Target, UmuDC operon protein-like protein from Alphaproteobacteria: MTPALALSLKPDIPIPIGDIPADLRLRIVGAAGAGFPSPSQDWKEDCIDLVELLRLDRAASFVFRISGSSMLDAGLFDNDVVVVDRDGKPANGRIVIAIVDGGFVVRQLVVRQGVPYLEARNAGMVYEPTIADAGMGVEIWGVVRACVRNLQG

Starting minibinder: DLAARMRRRIAQGGASEISLTYFFDQLKRLLREARGSGAPRERIDYIRSYRDQTAEVLRDNFGAEMDLQ

Modelled complex:
């Protein structure tokens, strides 16, 4: 137990998702639809598996704390924690963790005429697009699947 | 060159021993795959050069000794 220390993890360090339960079912409250449901029947149907929702059920998944604001307009904020799937297929439009000259960055993959570019999403700043080619010192490391933000800070 | 860019990123706080180790490991895998698939020599040489430069930067800046195999 060290939740405050866990939230103070150094940014840009991938943390493997280790011993995660097979599921973590939580009851959905207040989103059951029209009318007042029958609690016994609808309660069994109104659970959500946080392991599945957050994509924690993959062996190649990592937790990664974001630093900076390069993806602000994509809804990723400084100190957000993302779940990254190292086996995920990078495709046009997906948010990825990439390695650029040996350092982790978060970018959106944009394929233009067959060429994969890594682009930032921050209208207030100009970032040069980068071609995703490991022979050029740029490599996609994994696909961002989920984002968790602690609203206390 | 790549080593110079890596050192610049280290100085700016944008690269670390951990990120460089992951990059090194990815280059090792990519090199193994390129050799196994019969990729052009030019491609193999580029990947090997990047792996070796990354190992050099890791050694010089962090004292890390990387297994090239």
């Amino acid at each position: 137990m060290t939740p405050a220390l866990a939230l103070s993890l150094k940014p840009d360090i991938p943390i493997p998702i280790g011993d995660i339960p097979a599921d973590l079912r939580l009851r959905i409250v207040g989103a059951a639809g029209a009318g007042f449901p029958s609690p016994s029947q609808d309660w069994k149907e109104d659970c959500i598996d946080l392991v599945e929702l957050l994509r924690l059920d993959r062996a190649a998944s990592f937790v990664f704390r974001i630093s900076g604001s390069s993806m602000l307009d994509a809804g990723l904020f400084d100190n957000d924690v993302v779940v990254v799937d190292r086996d995920g297929k990078p495709a046009n439009g997906r948010i990825v963790i990439a390695i650029v000259d040996g350092g982790f960055v978060v970018r959106q993959l944009v394929v233009r005429q067959g060429v994969p570019y890594l682009e930032a999403r921050n209208a207030g700043m100009v970032y040069e697009p980068t071609i995703a080619d490991a022979g050029m010192g740029v490599e996609i490391w994994g696909v961002v699947r989920a984002c968790v933000r602690n609203l206390q800070g | 060159d790549l080593a110079a860019r890596m050192r610049r990123r280290i100085a700016q706080g944008g690269a670390s021993e951990i990120s460089l180790t992951y990059f090194f490991d990815q280059l090792k895998r990519l090199l193994r795959e390129a050799r196994g698939s019969g990729a052009p020599r030019e491609r193999i040489d580029y990947i090997r050069s990047y792996r070796d430069q990354t190992a050099e930067v890791l050694r010089d800046n962090f004292g890390a000794e990387m297994d090239l195999q």

All structures and binding effects here were predicted rather than measured, and could be mistaken.

## Variant 1: L27A, L30R

Both edits replaced leucines on binder helix 2, whose contacts were unknown because the starting design could not be placed reliably on the target. The pair weakened predicted affinity and was dropped. This variant also lacked a reliable placement, so no contacts explained the result.

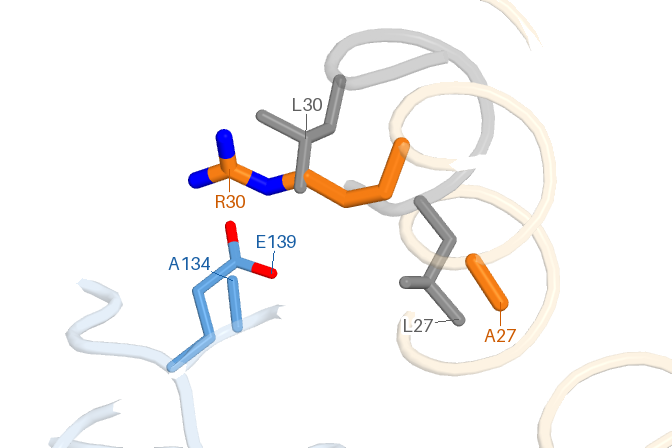
L30R and L27A near target A134 and E139, with old side chains gray, new ones orange and target residues blue. Dashes in these pictures mark polar contacts in a single prediction; a bond that most other predictions lack is treated as absent in the text.

## Variant 2: L30R

Binder L30, its contacts unknown, was edited alone. The sequence containing L30R was predicted to bind far more tightly and became the parent, the base for further edits. R30 lay against target A134 and formed a salt bridge with target E139, probably anchoring the helix. Variant 1 differed only by L27A, suggesting that leucine's bulk mattered at binder position 27.

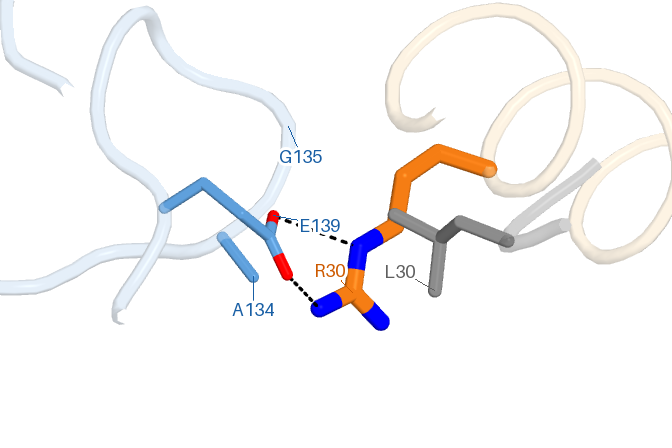
L30R with target A134, G135 and E139.

## Variant 3: Y46Q

Y46, on binder helix 3, rested on target M136. Of the parent and the Y46Q variant, the better predicted binder was the variant, which became the parent. Q46 only grazed target G135, while binder R43 gained a salt bridge with target D133. A slimmer side chain may have let the helix settle against this target loop.

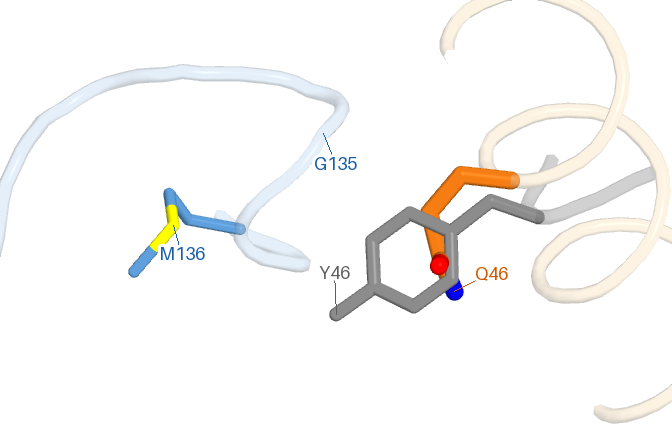
Y46Q with target G135 and M136.

## Variant 4: R9L

R9, on binder helix 1, hydrogen-bonded to the target's V100 backbone and touched its D101 and G103. For the R9L variant, predicted affinity fell sharply, and the parent stayed. L9 kept only target D101, and binder I18, Q26 and R30 also lost interactions. Leucine's side chain cannot donate a hydrogen bond, a likely cause.

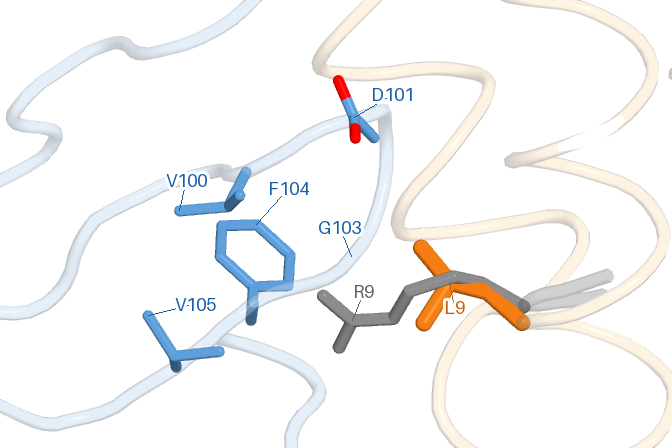
R9L with target V100, D101 and G103.

## Variant 5: R9E, S19F

Binder R9 bonded to the target backbone at V100, while S19, on binder helix 2, did so at target G102 and touched target F104. Together, R9E and S19F badly hurt predicted binding and were discarded. No dependable complex emerged. Glutamate may have repelled target D101, or phenylalanine crowded the backbone, but the effects could not be separated.

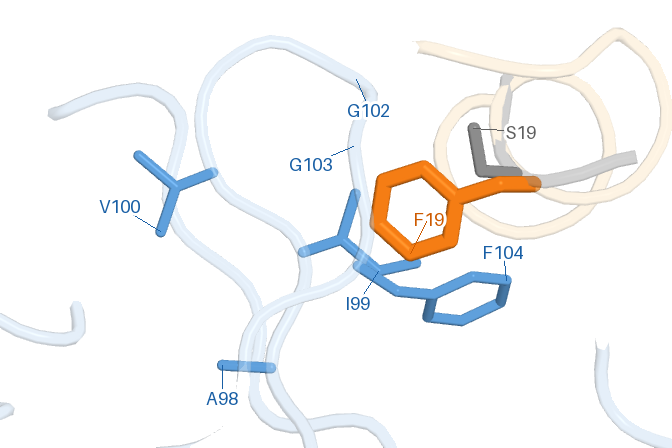
S19F near target G102 and F104, with the variant laid onto the parent's pose.

## Variant 6: L2V, F23H

L2, on binder helix 1, touched target D101, and F23, on helix 2, covered target I99, G102, G137 and E139. The edits left predicted affinity about as it was and were not kept. V2 made no lasting contact, while binder H23 and the L20 backbone gained hydrogen bonds to the target's G102 backbone. These may have offset lost packing, including binder I18 on target P14.

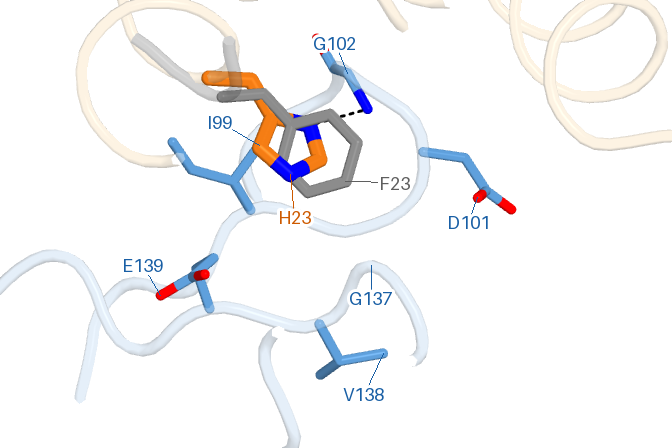
F23H with target I99, D101, G102 and G137.

## Variant 7: M6L, Q26T

M6, on binder helix 1, lay on target D101 and G102; Q26, on helix 2, hydrogen-bonded to the target's E139 and I140 backbone. The sequence containing both edits bound far more loosely in the prediction and was dropped. L6 lost target G102, and T26 touched target E139 without either hydrogen bond. Either edit could have been responsible.

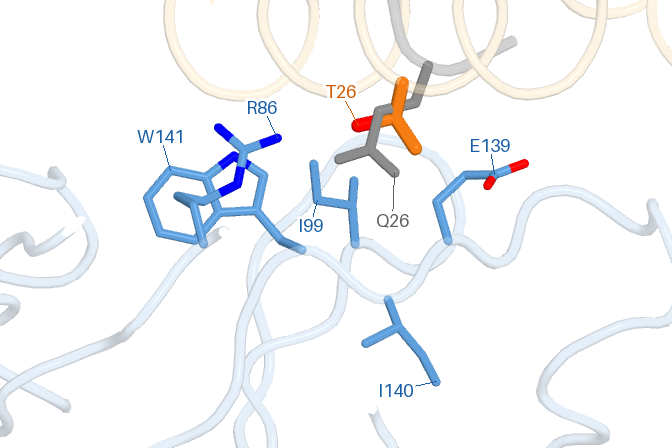
Q26T with target E139 and I140.

## Variant 8: A15I

A15, in a binder loop, brushed target G102 and G103. Between the parent and A15I, the better predicted binder was the parent, which stayed. I15 pressed on target G102, but binder R5, R9 and Q26 lost interactions with target D101, G103 and E139, respectively. Despite new packing elsewhere, the added bulk probably displaced useful contacts.

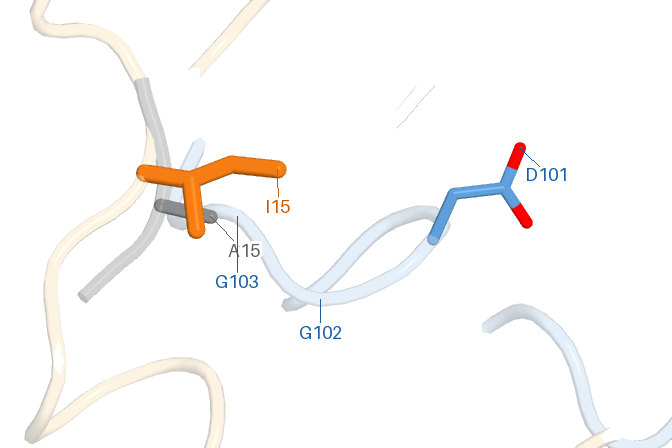
A15I with target D101, G102 and G103.

## Variant 9: Y22R

Y22, on binder helix 2, sat against target P14, F104 and W141. For Y22R, modelled affinity fell far below the parent's, and the edit was dropped. R22 formed a salt bridge with target E139 but approached the positively charged target R86. Repulsion and lost aromatic packing likely outweighed the new bridge.

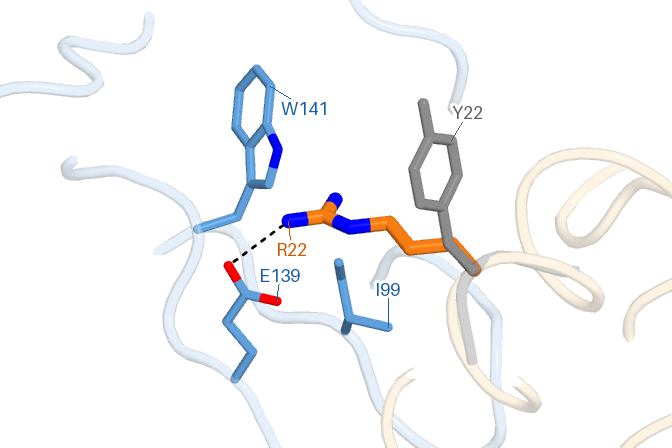
Y22R near target I99, E139 and W141, with the parent laid onto the new pose.

## Variant 10: R9F

This edit put a ring where binder R9 met target V100, D101 and G103. R9F greatly hurt predicted binding and was discarded. F9 touched only target D101, and binder R43 lost its salt bridge. As with leucine, hydrophobic bulk apparently could not replace arginine's reach and its hydrogen bond to the target backbone.

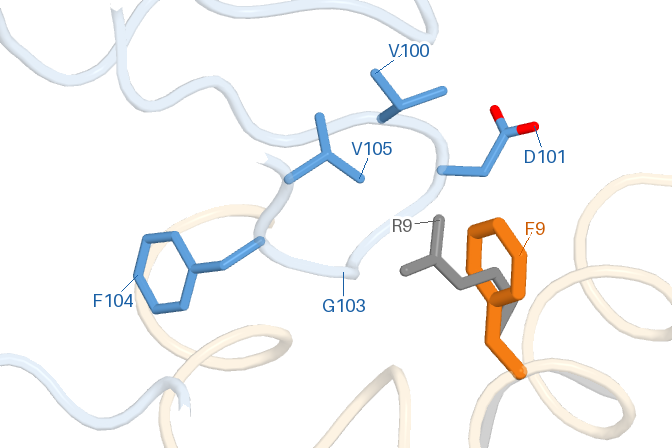
R9F with target V100, D101 and G103.

## Variant 11: R43N

R43, on binder helix 3, formed a salt bridge with target D133. R43N left computed affinity essentially unchanged, so the parent stayed. N43 had no persistent target contact, and binder Q26 gained a hydrogen bond to target R86. Either the bridge contributed little or the new bond compensated.

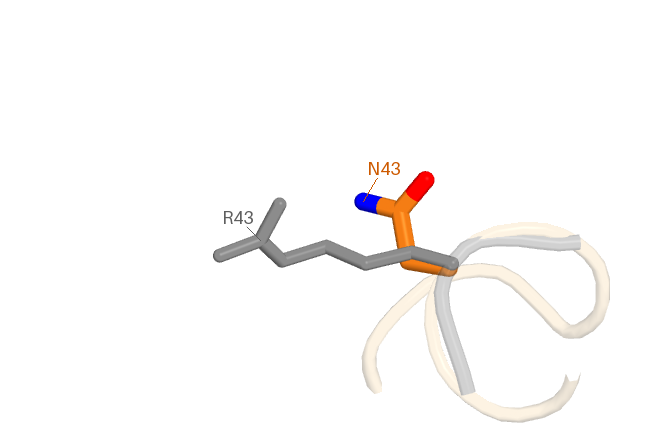
R43N, with the parent laid onto the new pose and no target residue near enough to draw.

## Variant 12: M6T, Q26T

Binder M6 touched target D101 and G102, and binder Q26 bonded to target E139 and I140. The sequence containing both threonines was predicted to bind about as tightly as the parent and was not kept. T6 hydrogen-bonded to the target's D101 backbone, while T26 rested on target E139. Variant 7 differed only in having leucine at position 6, which perhaps offered neither methionine's flexible fit nor threonine's hydrogen bond.

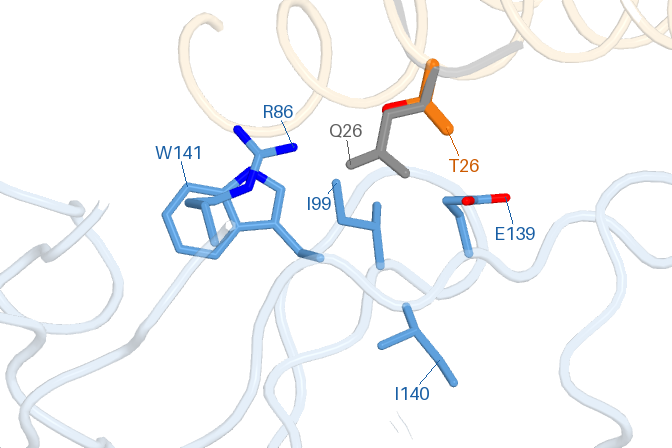
Q26T with target R86, E139 and I140.

## Variant 13: Q26T, I47L

Binder Q26 bonded to target E139 and I140, and I47, on binder helix 3, touched target A134. Neither parent nor variant was clearly the better predicted binder, so the parent stayed. T26 lost its hydrogen bonds and L47 only skimmed target A134, while binder Y50 bonded to the target's G135 backbone. The glutamine's bonds again seemed dispensable.

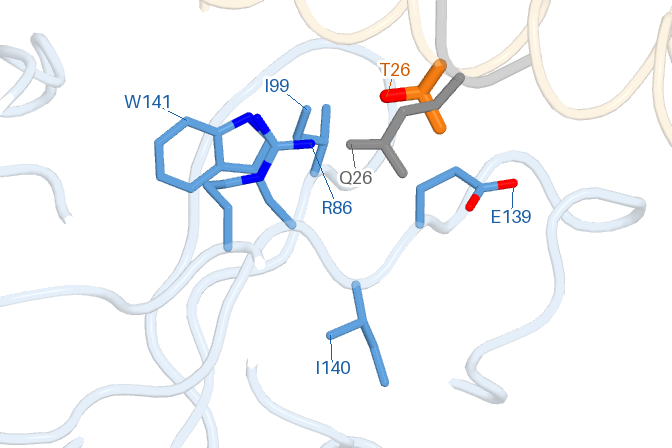
Q26T with target E139, I140 and W141.

## Variant 14: R43M

This edit removed the charge that paired binder R43 with target D133. For R43M, expected affinity stayed roughly level, and the parent was retained. M43 found no stable target partner, while binder Y50 bonded to the target's G135 backbone. Together with R43N, this suggested that the salt bridge was optional.

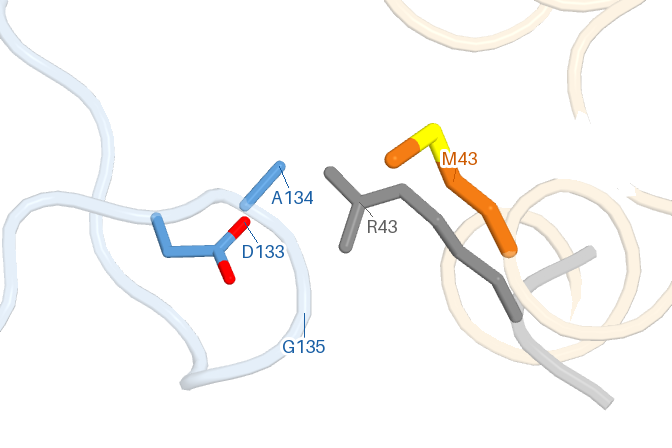
R43M with target D133, A134 and G135.

## Variant 15: A15L, F23Y

Binder A15 grazed target G102 and G103, and binder F23 covered target I99, G102, G137 and E139. The pair severely hurt predicted binding and was dropped. L15 made only glancing contacts, Y23 lost target E139, and binder R9, I18 and Q26 lost packing. Bulk at position 15 was a plausible cause, given A15I, but was not isolated here.

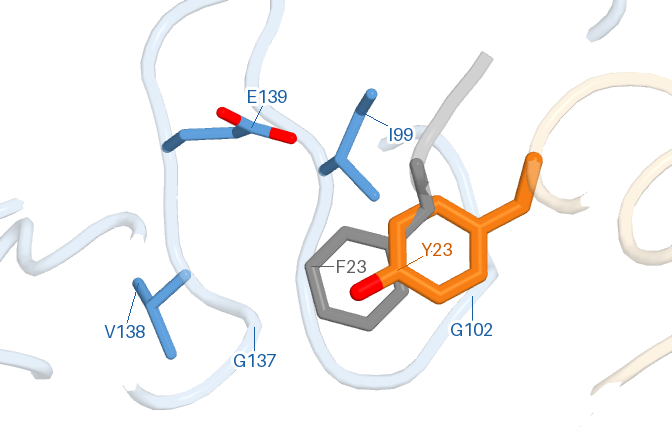
F23Y with target I99, G102 and G137.

## Variant 16: F23Y, Q26S

Binder F23 lay on the patch around target I99, and binder Q26 bonded to target E139 and I140. The edits improved predicted affinity, and both were carried forward. Y23 touched target I99, G137 and E139, with S26 also against that glutamate. Binder A15 and S19 gained packing on target G102 and G103, respectively, though binder R43 lost its salt bridge. The small serine may have made room for tyrosine and let helix 2 sit closer, but neither edit was tested alone.

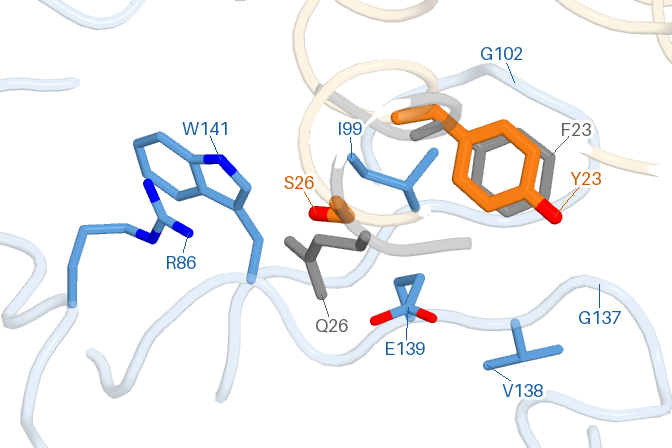
F23Y and Q26S with target I99, G137 and E139.

## Variant 17: Y23L, Y50K

Binder Y23 touched target I99, G137 and E139, and Y50, on binder helix 3, hydrogen-bonded to the target's G135 backbone. The sequence containing Y23L and Y50K was predicted to bind more tightly and became the parent. L23 kept target I99 and G137, and K50 lay along target M136. Binder R43 regained its salt bridge, binder R29 no longer sat near the like-charged target R86, and binder Y22 lost target F104. Shedding the rings may have eased the fit, though the credit could not be divided.

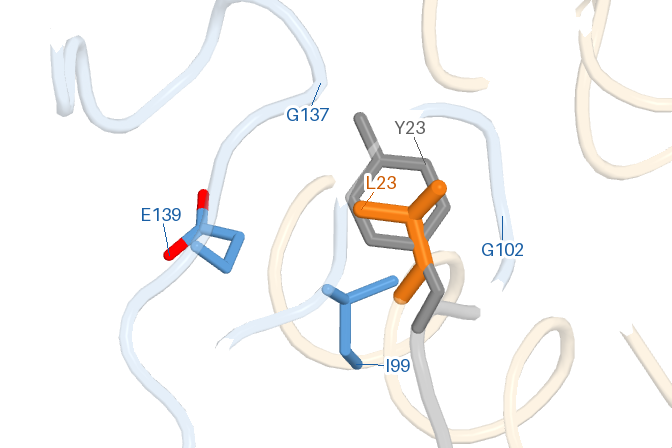
Y23L with target I99, G102, G137 and E139.

## Final design and target preferences

Variant 17 ranked best overall, carrying F23L, Q26S, L30R, Y46Q and Y50K relative to the start. It was predicted to bind far better than the start, with a confidently modelled interface.

Final sequence: DLAARMRRRIAQGGASEISLTYLFDSLKRRLREARGSGAPRERIDQIRSKRDQTAEVLRDNFGAEMDLQ

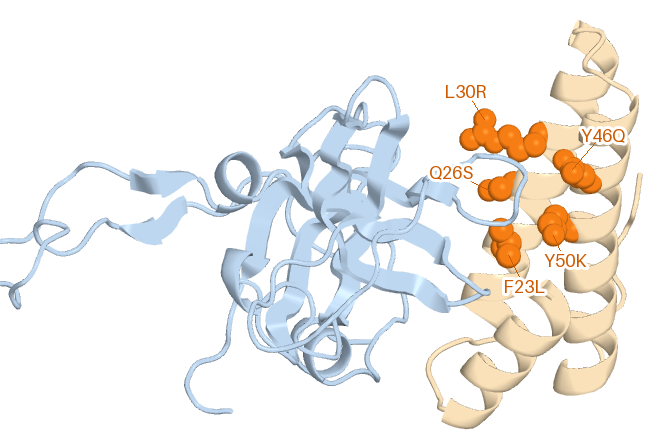
The final complex, with the target pale blue, the binder pale orange and side chains that differ from the start as orange spheres.

The predictions favored arginine at binder position 30 to pair with target E139, arginine at 9 to reach the target's V100 backbone, and tyrosine at 22 against target W141. They also favored leucine at 27, near target G135, and glutamine over tyrosine at 46. In combinations, they favored leucine at 23 on target I99, serine at 26, and lysine at 50 along target M136. Beside the target's D101–G102 loop, the best design kept small side chains at binder positions 15 and 19. Position 6 accepted methionine or, alongside Q26T, threonine, and position 43 tolerated losing its charge.

The predictions disfavored hydrophobic replacements at binder position 9, bulk at 15, arginine at 22 near target R86, alanine at 27 and, alongside Q26T, leucine at 6.